Recognition of the DjlA N-terminal domain-containing protein by a helical minibinder

A nonpolar surface bordered by charges poses a double problem: a partner must cover the hydrocarbon while leaving the charged groups paired or in water. The co-chaperone DjlA N-terminal domain-containing protein from Pseudomonadota presents such a site, with helices rich in leucine, isoleucine and valine and a largely acidic rim.

Target sequence: MDRLPAPQAEQHSHAILRAVIGAAKADGHVDDRERELIDGEIAKLTNDVAMQQWFDRELNKPLDPSEIASAASTPEMAAEMYLASVLIVDEESFMERSYLQELASQLKLDPALKAELEKEVRQAV

The starting binder, 77 residues long, meets it with two helices: NDIEEARSRFYRDMLEDVAVYKNEMKKLIAEIAEDDDIDEDEVDELDREIRLVIMLMVIRRIFIMMRKLREMEEEEQ

A model of the two together, with the target as the first chain:
């Protein structure tokens, strides 16, 4: 993660944001329209130019599950990052499933927990 | 500590709430896809739009939660 002055609580949020951005790229790319919409939303949400630039760099850099997973400092963060990733990844391609499997491995998720998180997303009511 | 556990529960609950919304949207798309007048390309486009909407919802809610947490910390000061 590029240098962001962040309290420990914000590090938790930044880890989840990295997972969300990574999941958006899991089917191979984020197109220009999607980038513009995401950048526009970030600009509405924060005046912090460093945060805006961080989002743009994360969107444009190659997808790296091990780098994303390295942001998880607790099992709870790892579970939240995976849950967010399953939520964003619509799963249905080999590329997306492979990304989720690699991310879960790098996050060191217990297989039973991984299955529970996937079930929670698919069966949420 | 208790504060970090409370924050983790807030994020977990938020993500689960968004999952409920996503599943409702997916149900609506499934009903639309049963219509003989809709082709697979149109369904695929709707699925991609839902993915983008869900992503923006999560991002927005994370920022709202960060703002709320900062406000709570400032009030304790």
């Amino acid at each position: 993660m590029d240098r962001l002055p962040a309290p420990q609580a914000e590090q938790h949020s930044h880890a989840i944001l990295r997972a969300v951005i990574g999941a958006a790229k899991a089917d191979g790319h984020v197109d220009d329209r999607e980038r513009e919409l995401i950048d526009g939303e970030i600009a509405k949400l924060t005046n912090d130019v460093a945060m805006q630039q961080w989002f743009d760099r994360e969107l444009n850099k190659p997808l790296d599950p091990s780098e994303i997973a390295s942001a998880a400092s607790t099992p709870e963060m790892a579970a939240e990052m995976y849950l967010a990733s399953v939520l964003i990844v619509d799963e249905e391609s080999f590329m997306e499933r492979s990304y989720l499997q690699e991310l879960a491995s790098q996050l060191k998720l217990d297989p039973a927990l991984k299955a529970e998180l996937e079930k929670e997303v698919r069966q949420a009511v | 500590n208790d504060i970090e556990e409370a924050r983790s529960r807030f994020y977990r609950d938020m993500l689960e709430d968004v999952a409920v919304y996503k599943n409702e949207m997916k149900k609506l798309i499934a009903e639309i896809a049963e219509d003989d007048d809709i082709d697979e390309d149109e369904v695929d486009e709707l699925d991609r739009e839902i993915r983008l909407v869900i992503m923006l919802m999560v991002i927005r809610r994370i920022f709202i939660m960060m703002r709320k947490l900062r406000e709570m910390e400032e009030e304790e000061q």

All structures and binding outcomes described here come from computation, and none is measured. Each step is compared with the reference, the best design so far, and its mutations are carried forward only where stated.

1. E4Q+R48M+F63Y is predicted to be neutral. Binder Met48 gives up the arginine's salt bridges to target Asp27 and Glu34, while binder Tyr63 gains a hydrogen bond to target Thr46 and loses contact with Phe55. Binder Gln4 only grazes the surface.

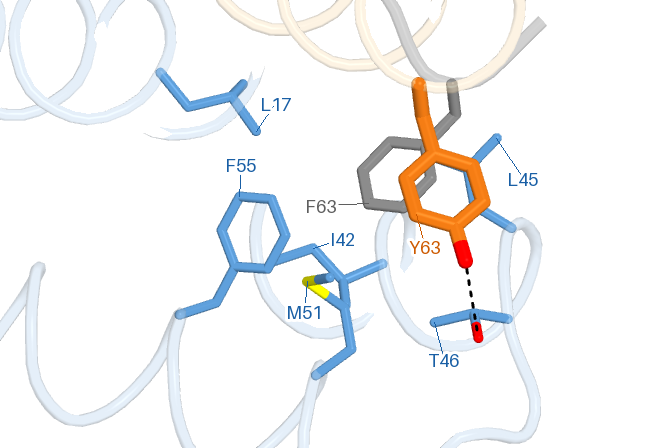
F63Y near target Leu45, Thr46, Met51 and Phe55, with the old side chain gray, the new one orange and target residues blue. Only one of the repeated predictions is pictured each time, with dashes for its possible hydrogen bonds; the text goes by what most predictions agree on, which may be fewer bonds.

2. A19I+R48N leaves predicted affinity about the same. The larger binder Ile19 reaches target Ala124 as well as Val121, but binder Val20 loses its packing, so contact seems merely redistributed. The salt bridges of binder position 48 again vanish at no net cost.

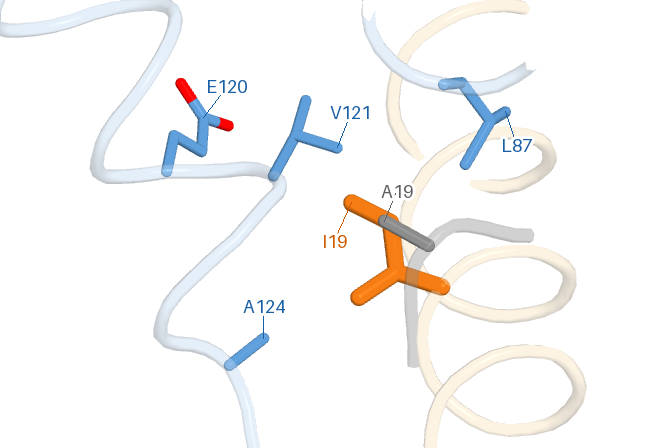
A19I beside target Val121 and Ala124.

3. K22R+I54A performs like the reference in silico. Binder Arg22 reproduces the lysine's packing and backbone hydrogen bond with target Leu87. Binder Ile54 makes only marginal contact, so trimming it probably sacrifices little.

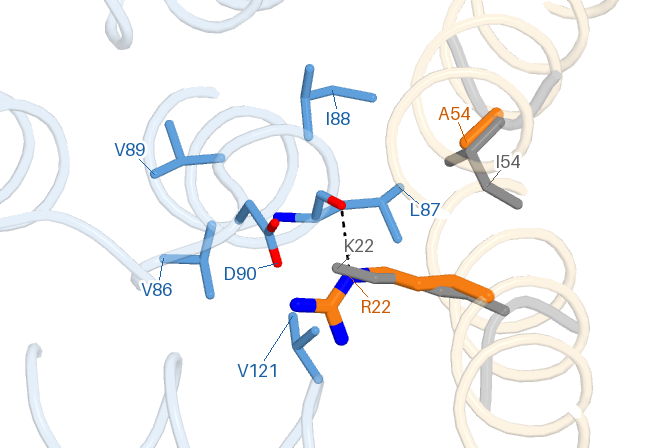
K22R+I54A near target Leu87, Ile88 and Asp90.

4. V58I+I62T is predicted to be beneficial and becomes the reference. Where the valine scarcely reaches, binder Ile58 rests against target Val20, Leu87 and Ile88. Binder Thr62 retains the isoleucine's contacts with target Ser13, Ile16 and Leu17. Better filling of a nonpolar hollow by one extra carbon is a plausible cause, although neither mutation is tested alone.

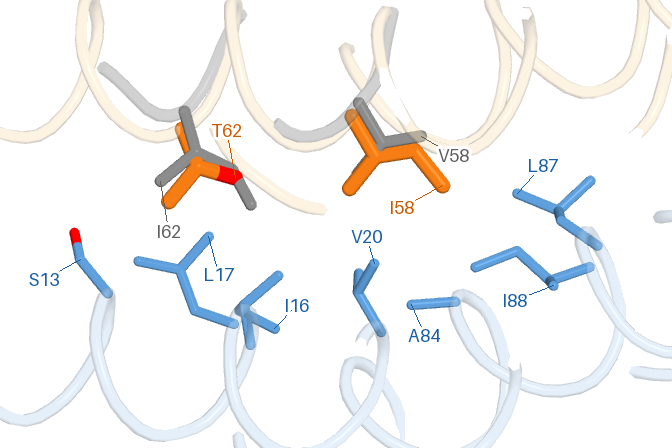
V58I+I62T among target Ser13, Ile16, Leu17, Val20, Leu87 and Ile88.

5. With Y11F+R67T+L69M, predicted affinity holds steady. Lacking a hydroxyl, binder Phe11 loses the hydrogen bond to target Ser13, along with contact with His12, but still covers Ile16 and Glu80. The hydroxyl thus appears dispensable. Binder Thr67 makes no lasting contact, and binder Met69 stays against target Ala9.

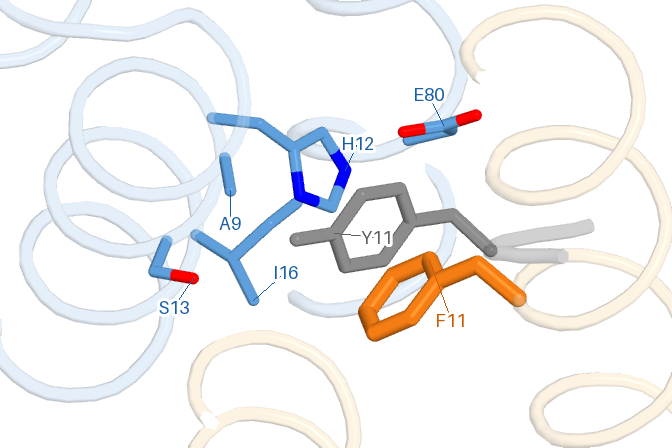
Y11F beside target His12, Ser13, Ile16 and Glu80.

6. R60E is neutral in silico. Binder Glu60 turns a salt bridge with target Glu41 into a meeting of like charges, while retaining contact with Leu45. Water may screen this pair enough to make the reversal inexpensive.

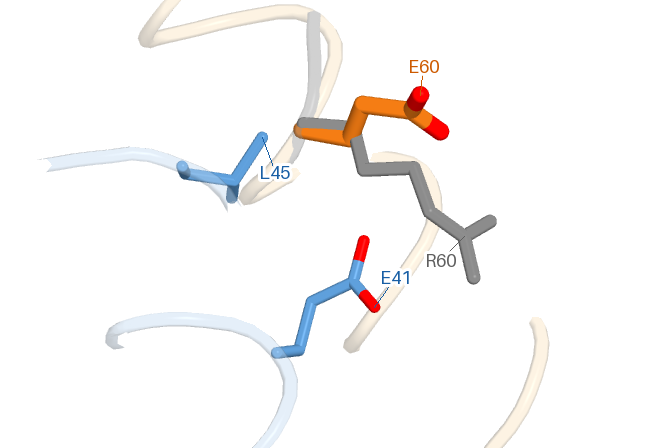
R60E beside target Glu41 and Leu45.

7. K26E makes no appreciable difference to predicted binding. The salt bridge from binder Lys26 to target Asp90 disappears, and the glutamate finds no steady partner. This ion pair apparently contributes little.

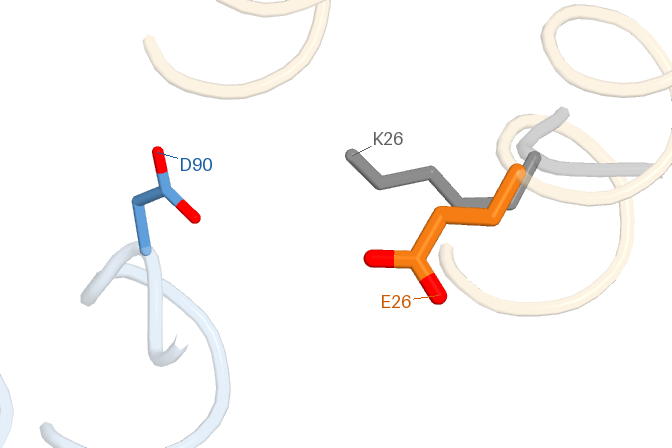
K26E near target Asp90.

8. E4Q+Y11W+L15S matches the reference in silico. Binder Ser15 surrenders the leucine's packing against target Leu83, Ala84 and Leu87, and the broad indole of binder Trp11 spreads onto those same residues. One mutation may therefore compensate for the other. Binder Gln4 has no stable contact.

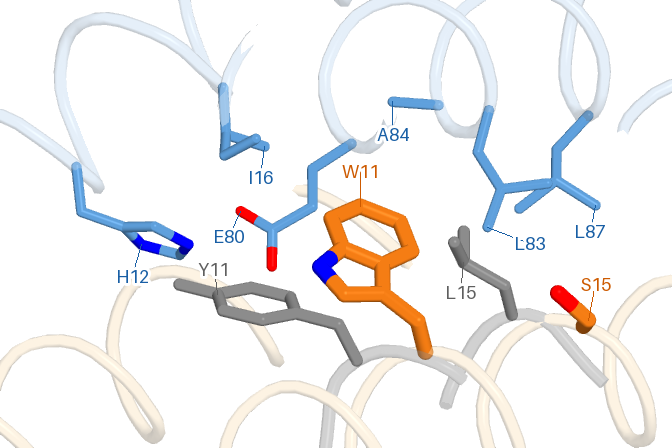
Y11W+L15S near target Glu80, Leu83, Ala84 and Leu87, with the old binder superimposed on the new pose.

9. E49N+I54Q+R60M is predicted to be deleterious. Binder Asn49 reduces a salt bridge with target Arg33 to a hydrogen bond, and binder Met60 loses target Glu41. Binder Gln54 hydrogen-bonds to the backbone of target Leu87, but that leucine loses packing from binder positions 22, 54 and 58. Since position 60 tolerates charge reversal, the amide beside a nonpolar patch or the lost Arg33 ion pair is the likelier cause.

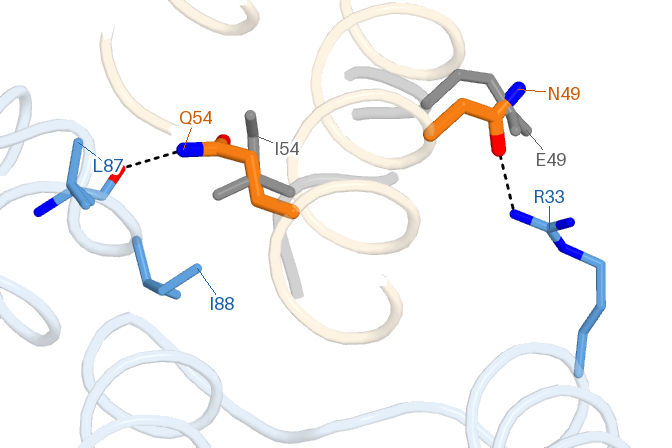
E49N+I54Q with target Arg33, Leu87 and Ile88.

10. Predicted affinity decreases with L52K+I59E. Binder Lys52 gains a salt bridge to target Glu34, while binder Arg48 and Glu49 lose ion pairs. Binder Glu59 occupies the isoleucine's place among target Leu17, Val20 and Phe55. Stripping water from a carboxylate in such nonpolar surroundings is costly and probably contributes to the loss.

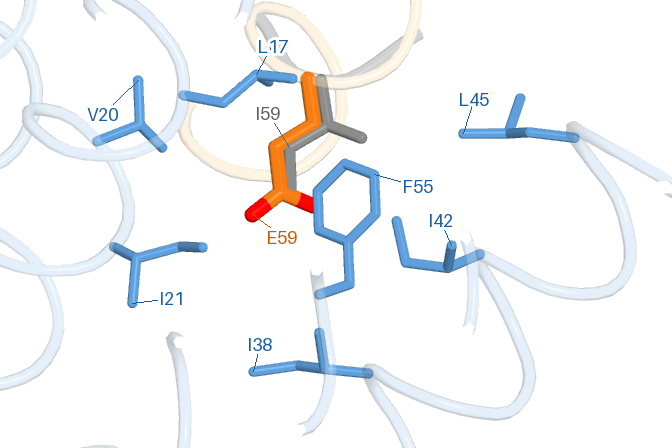
I59E among target Leu17, Val20, Ile38 and Phe55.

11. K26R+E49D is predicted to be neutral. Binder Asp49, though shorter than glutamate, preserves the salt bridge with target Arg33. Binder Arg26 does not keep the link to target Asp90, which step 7 already suggests is expendable.

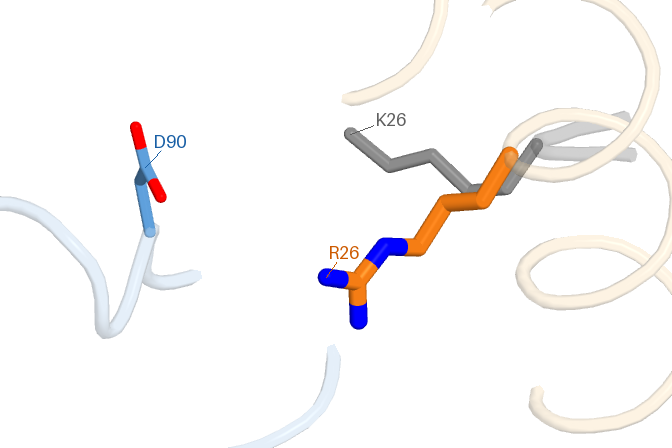
K26R near target Asp90.

12. E16D+R60Y+E73V leaves predicted binding essentially unchanged. Binder Asp16 remains near the like charge of target Glu120, and binder Tyr60 keeps target Leu45 while losing Glu41. Binder Val73 drops a hydrogen bond to the backbone of target Ala9. These peripheral polar contacts seem to carry little weight.

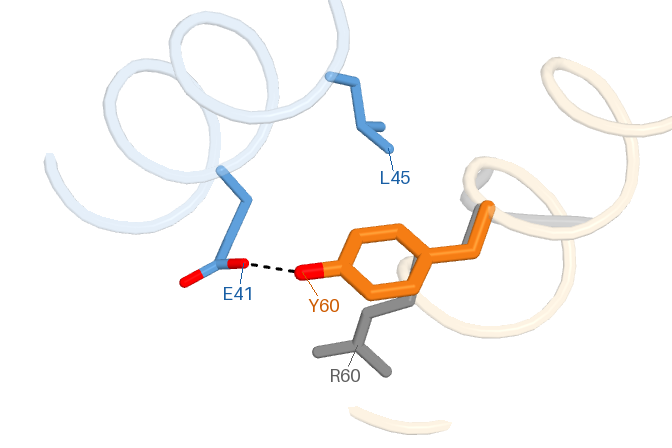
R60Y beside target Glu41 and Leu45.

13. E4N+S8K has no clear effect on predicted affinity. Binder Lys8 exchanges the serine's hydrogen bond to target Glu80 for packing against Glu76, forming no salt bridge despite the acidic surroundings. Binder position 4 still only brushes target Gln8.

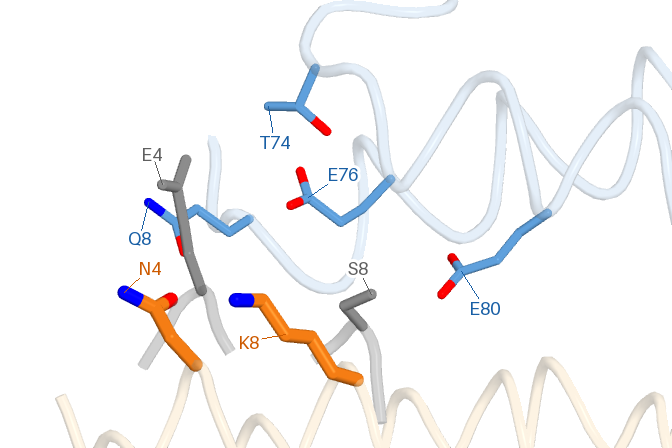
E4N+S8K near target Gln8, Glu76 and Glu80.

14. K22F+I59K+R67I is predicted to bind far more weakly. No reliable complex emerges, so only the old contacts can guide an explanation. Phenylalanine cannot reproduce the bonds from binder Lys22 to target Asp90 and the backbone of Val86 and Leu87. Binder Lys59 would bring a charge among target Leu17, Val20 and Phe55, echoing step 10. Either could be damaging, whereas binder Arg67 has little contact to lose.

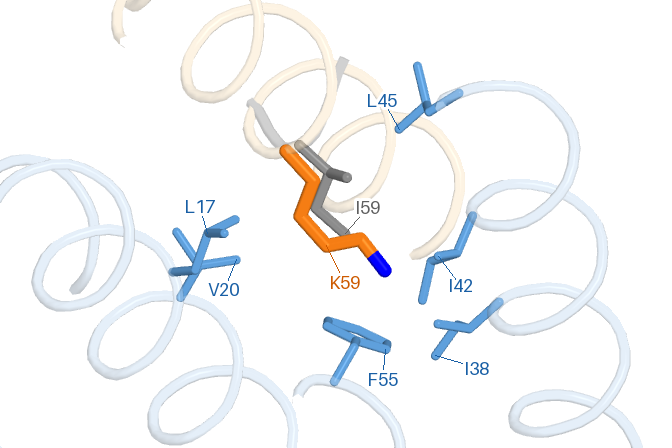
I59K with target Leu17, Val20 and Phe55.

15. S8H+M55I+R60E outperforms the reference in silico and replaces it. Binder His8 keeps a hydrogen bond to target Glu80 and adds packing against His12, Glu76 and Glu80. Binder Ile55 retains target Ala24, Ile38 and Ile88 but loses Val20. Because R60E alone is neutral in step 6, the gain probably comes from the histidine ring, the less flexible isoleucine, or both.

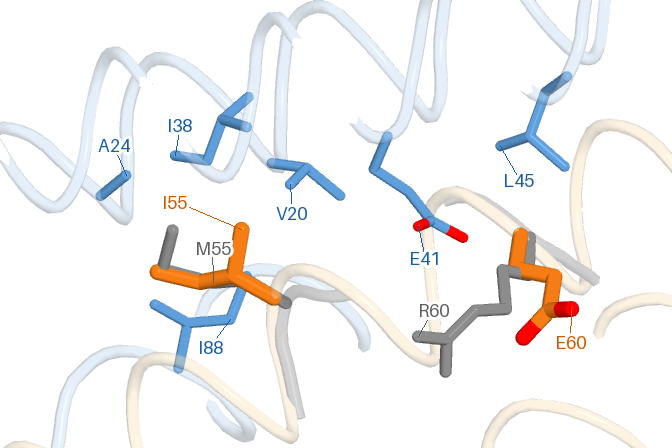
M55I+R60E near target Ala24, Ile38, Glu41, Leu45 and Ile88.

16. V18A+R70M+E73R is predicted to bind about as tightly as the reference. The salt bridge to target Glu10 passes from binder position 70 to the new Arg73, roughly one helical turn away, which may offset its loss. Binder Ala18 retains only slight contact with target Leu87.

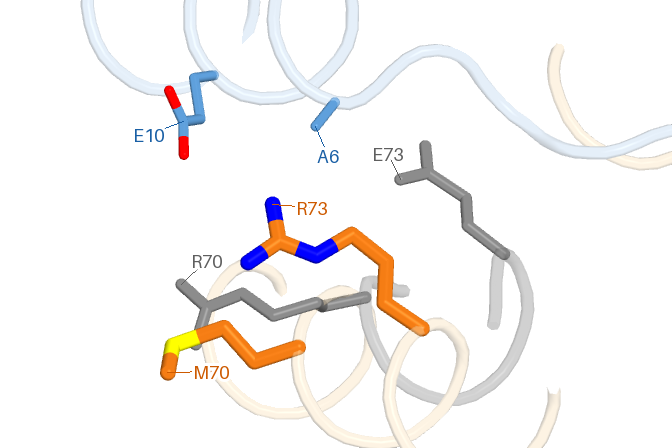
R70M+E73R near target Ala6 and Glu10, with the old binder superimposed on the new pose.

17. R48K+F63M+R70P is neutral in silico. Binder Met63 keeps target Leu45 and Thr46 and trades Leu17, Ile42 and Met51 for Phe55, suggesting a patch that accepts varied nonpolar shapes. Binder positions 48 and 70 lose their salt bridges. Proline may be tolerated because it lies toward the end of the helix.

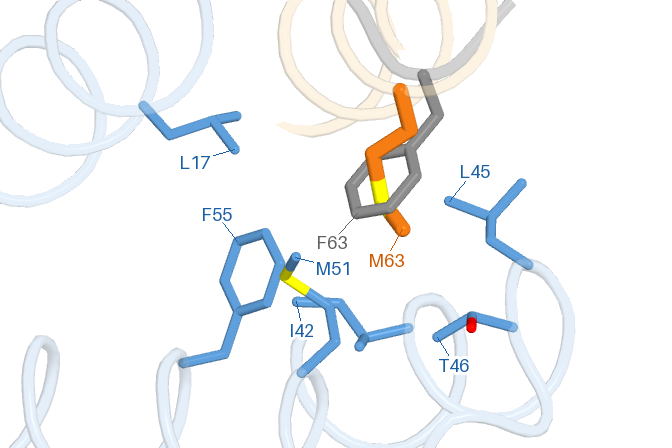
F63M among target Leu17, Leu45, Thr46 and Phe55.

18. Predicted affinity increases with L69F, and this design becomes the reference. Like the leucine, binder Phe69 only skims target Ala9. Elsewhere, binder Glu73 gains contact with target Gln8, and binder Tyr11 loses its hydrogen bond to target Ser13. The gain belongs to this single mutation, but the contacts do not explain it.

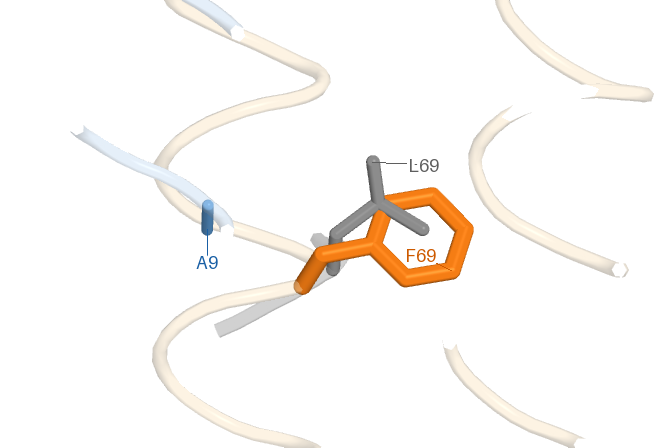
L69F beside target Ala9.

19. N23Y+T62Y underperforms by a wide margin in silico. Binder Tyr23 lies against target Val125 but forfeits the asparagine's hydrogen bonds to the backbone of Val121, Arg122 and Ala124. Binder Tyr62 bonds to the backbone of target His12 and Ser13 yet loses Leu17, while binder Arg7 and His8 lose packing against target His12. Lost backbone recognition and crowding by a bulky ring are both plausible causes.

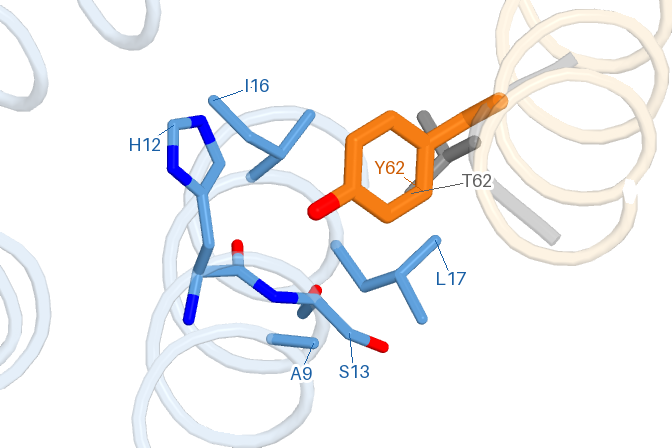
T62Y near target His12, Ser13, Ile16 and Leu17.

The best design is that of step 18, carrying S8H+M55I+V58I+R60E+I62T+L69F. It far outperforms the starting binder in silico, and its interface is predicted with confidence.

Final sequence: NDIEEARHRFYRDMLEDVAVYKNEMKKLIAEIAEDDDIDEDEVDELDREIRLVIILMIIERTFIMMRKFREMEEEEQ

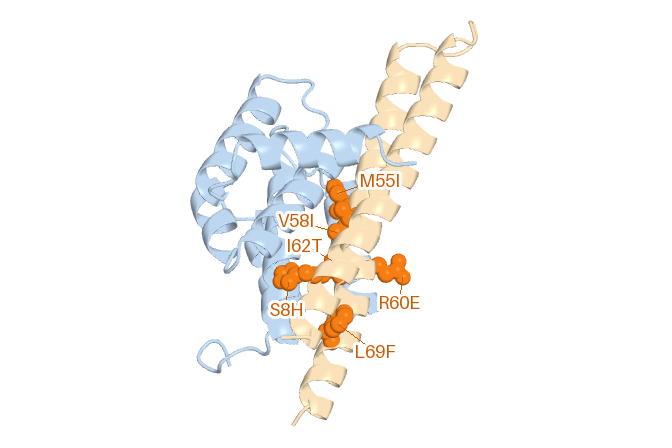
The final complex, with the target pale blue, the binder pale orange and side chains that differ from the start as orange spheres.

The predictions favor a nonpolar core on the binder's second helix: isoleucines at 55, 58 and 59 over the patch that includes target Leu17, Val20, Ile38, Leu87 and Ile88, flanked by a compact residue at binder position 62 and a large, mostly nonpolar one at 63. Phenylalanine is favored at binder position 69, for reasons that remain unclear. On the first helix, they favor histidine at 8, an aromatic ring at 11, and nonpolar cover for target Leu83, Ala84 and Leu87 from either position 15 or 11. Binder Lys22, for which arginine can substitute, and Asn23 supply hydrogen bonds to the target backbone.

The salt bridges from binder positions 26, 48, 60 and 70 appear negotiable. The changes to avoid are a charge of either sign at binder position 59 and, more tentatively, aromatic residues at 22, 23 or 62, glutamine at 54 and loss of the acid at 49. Each accompanies a predicted loss, though always alongside other mutations.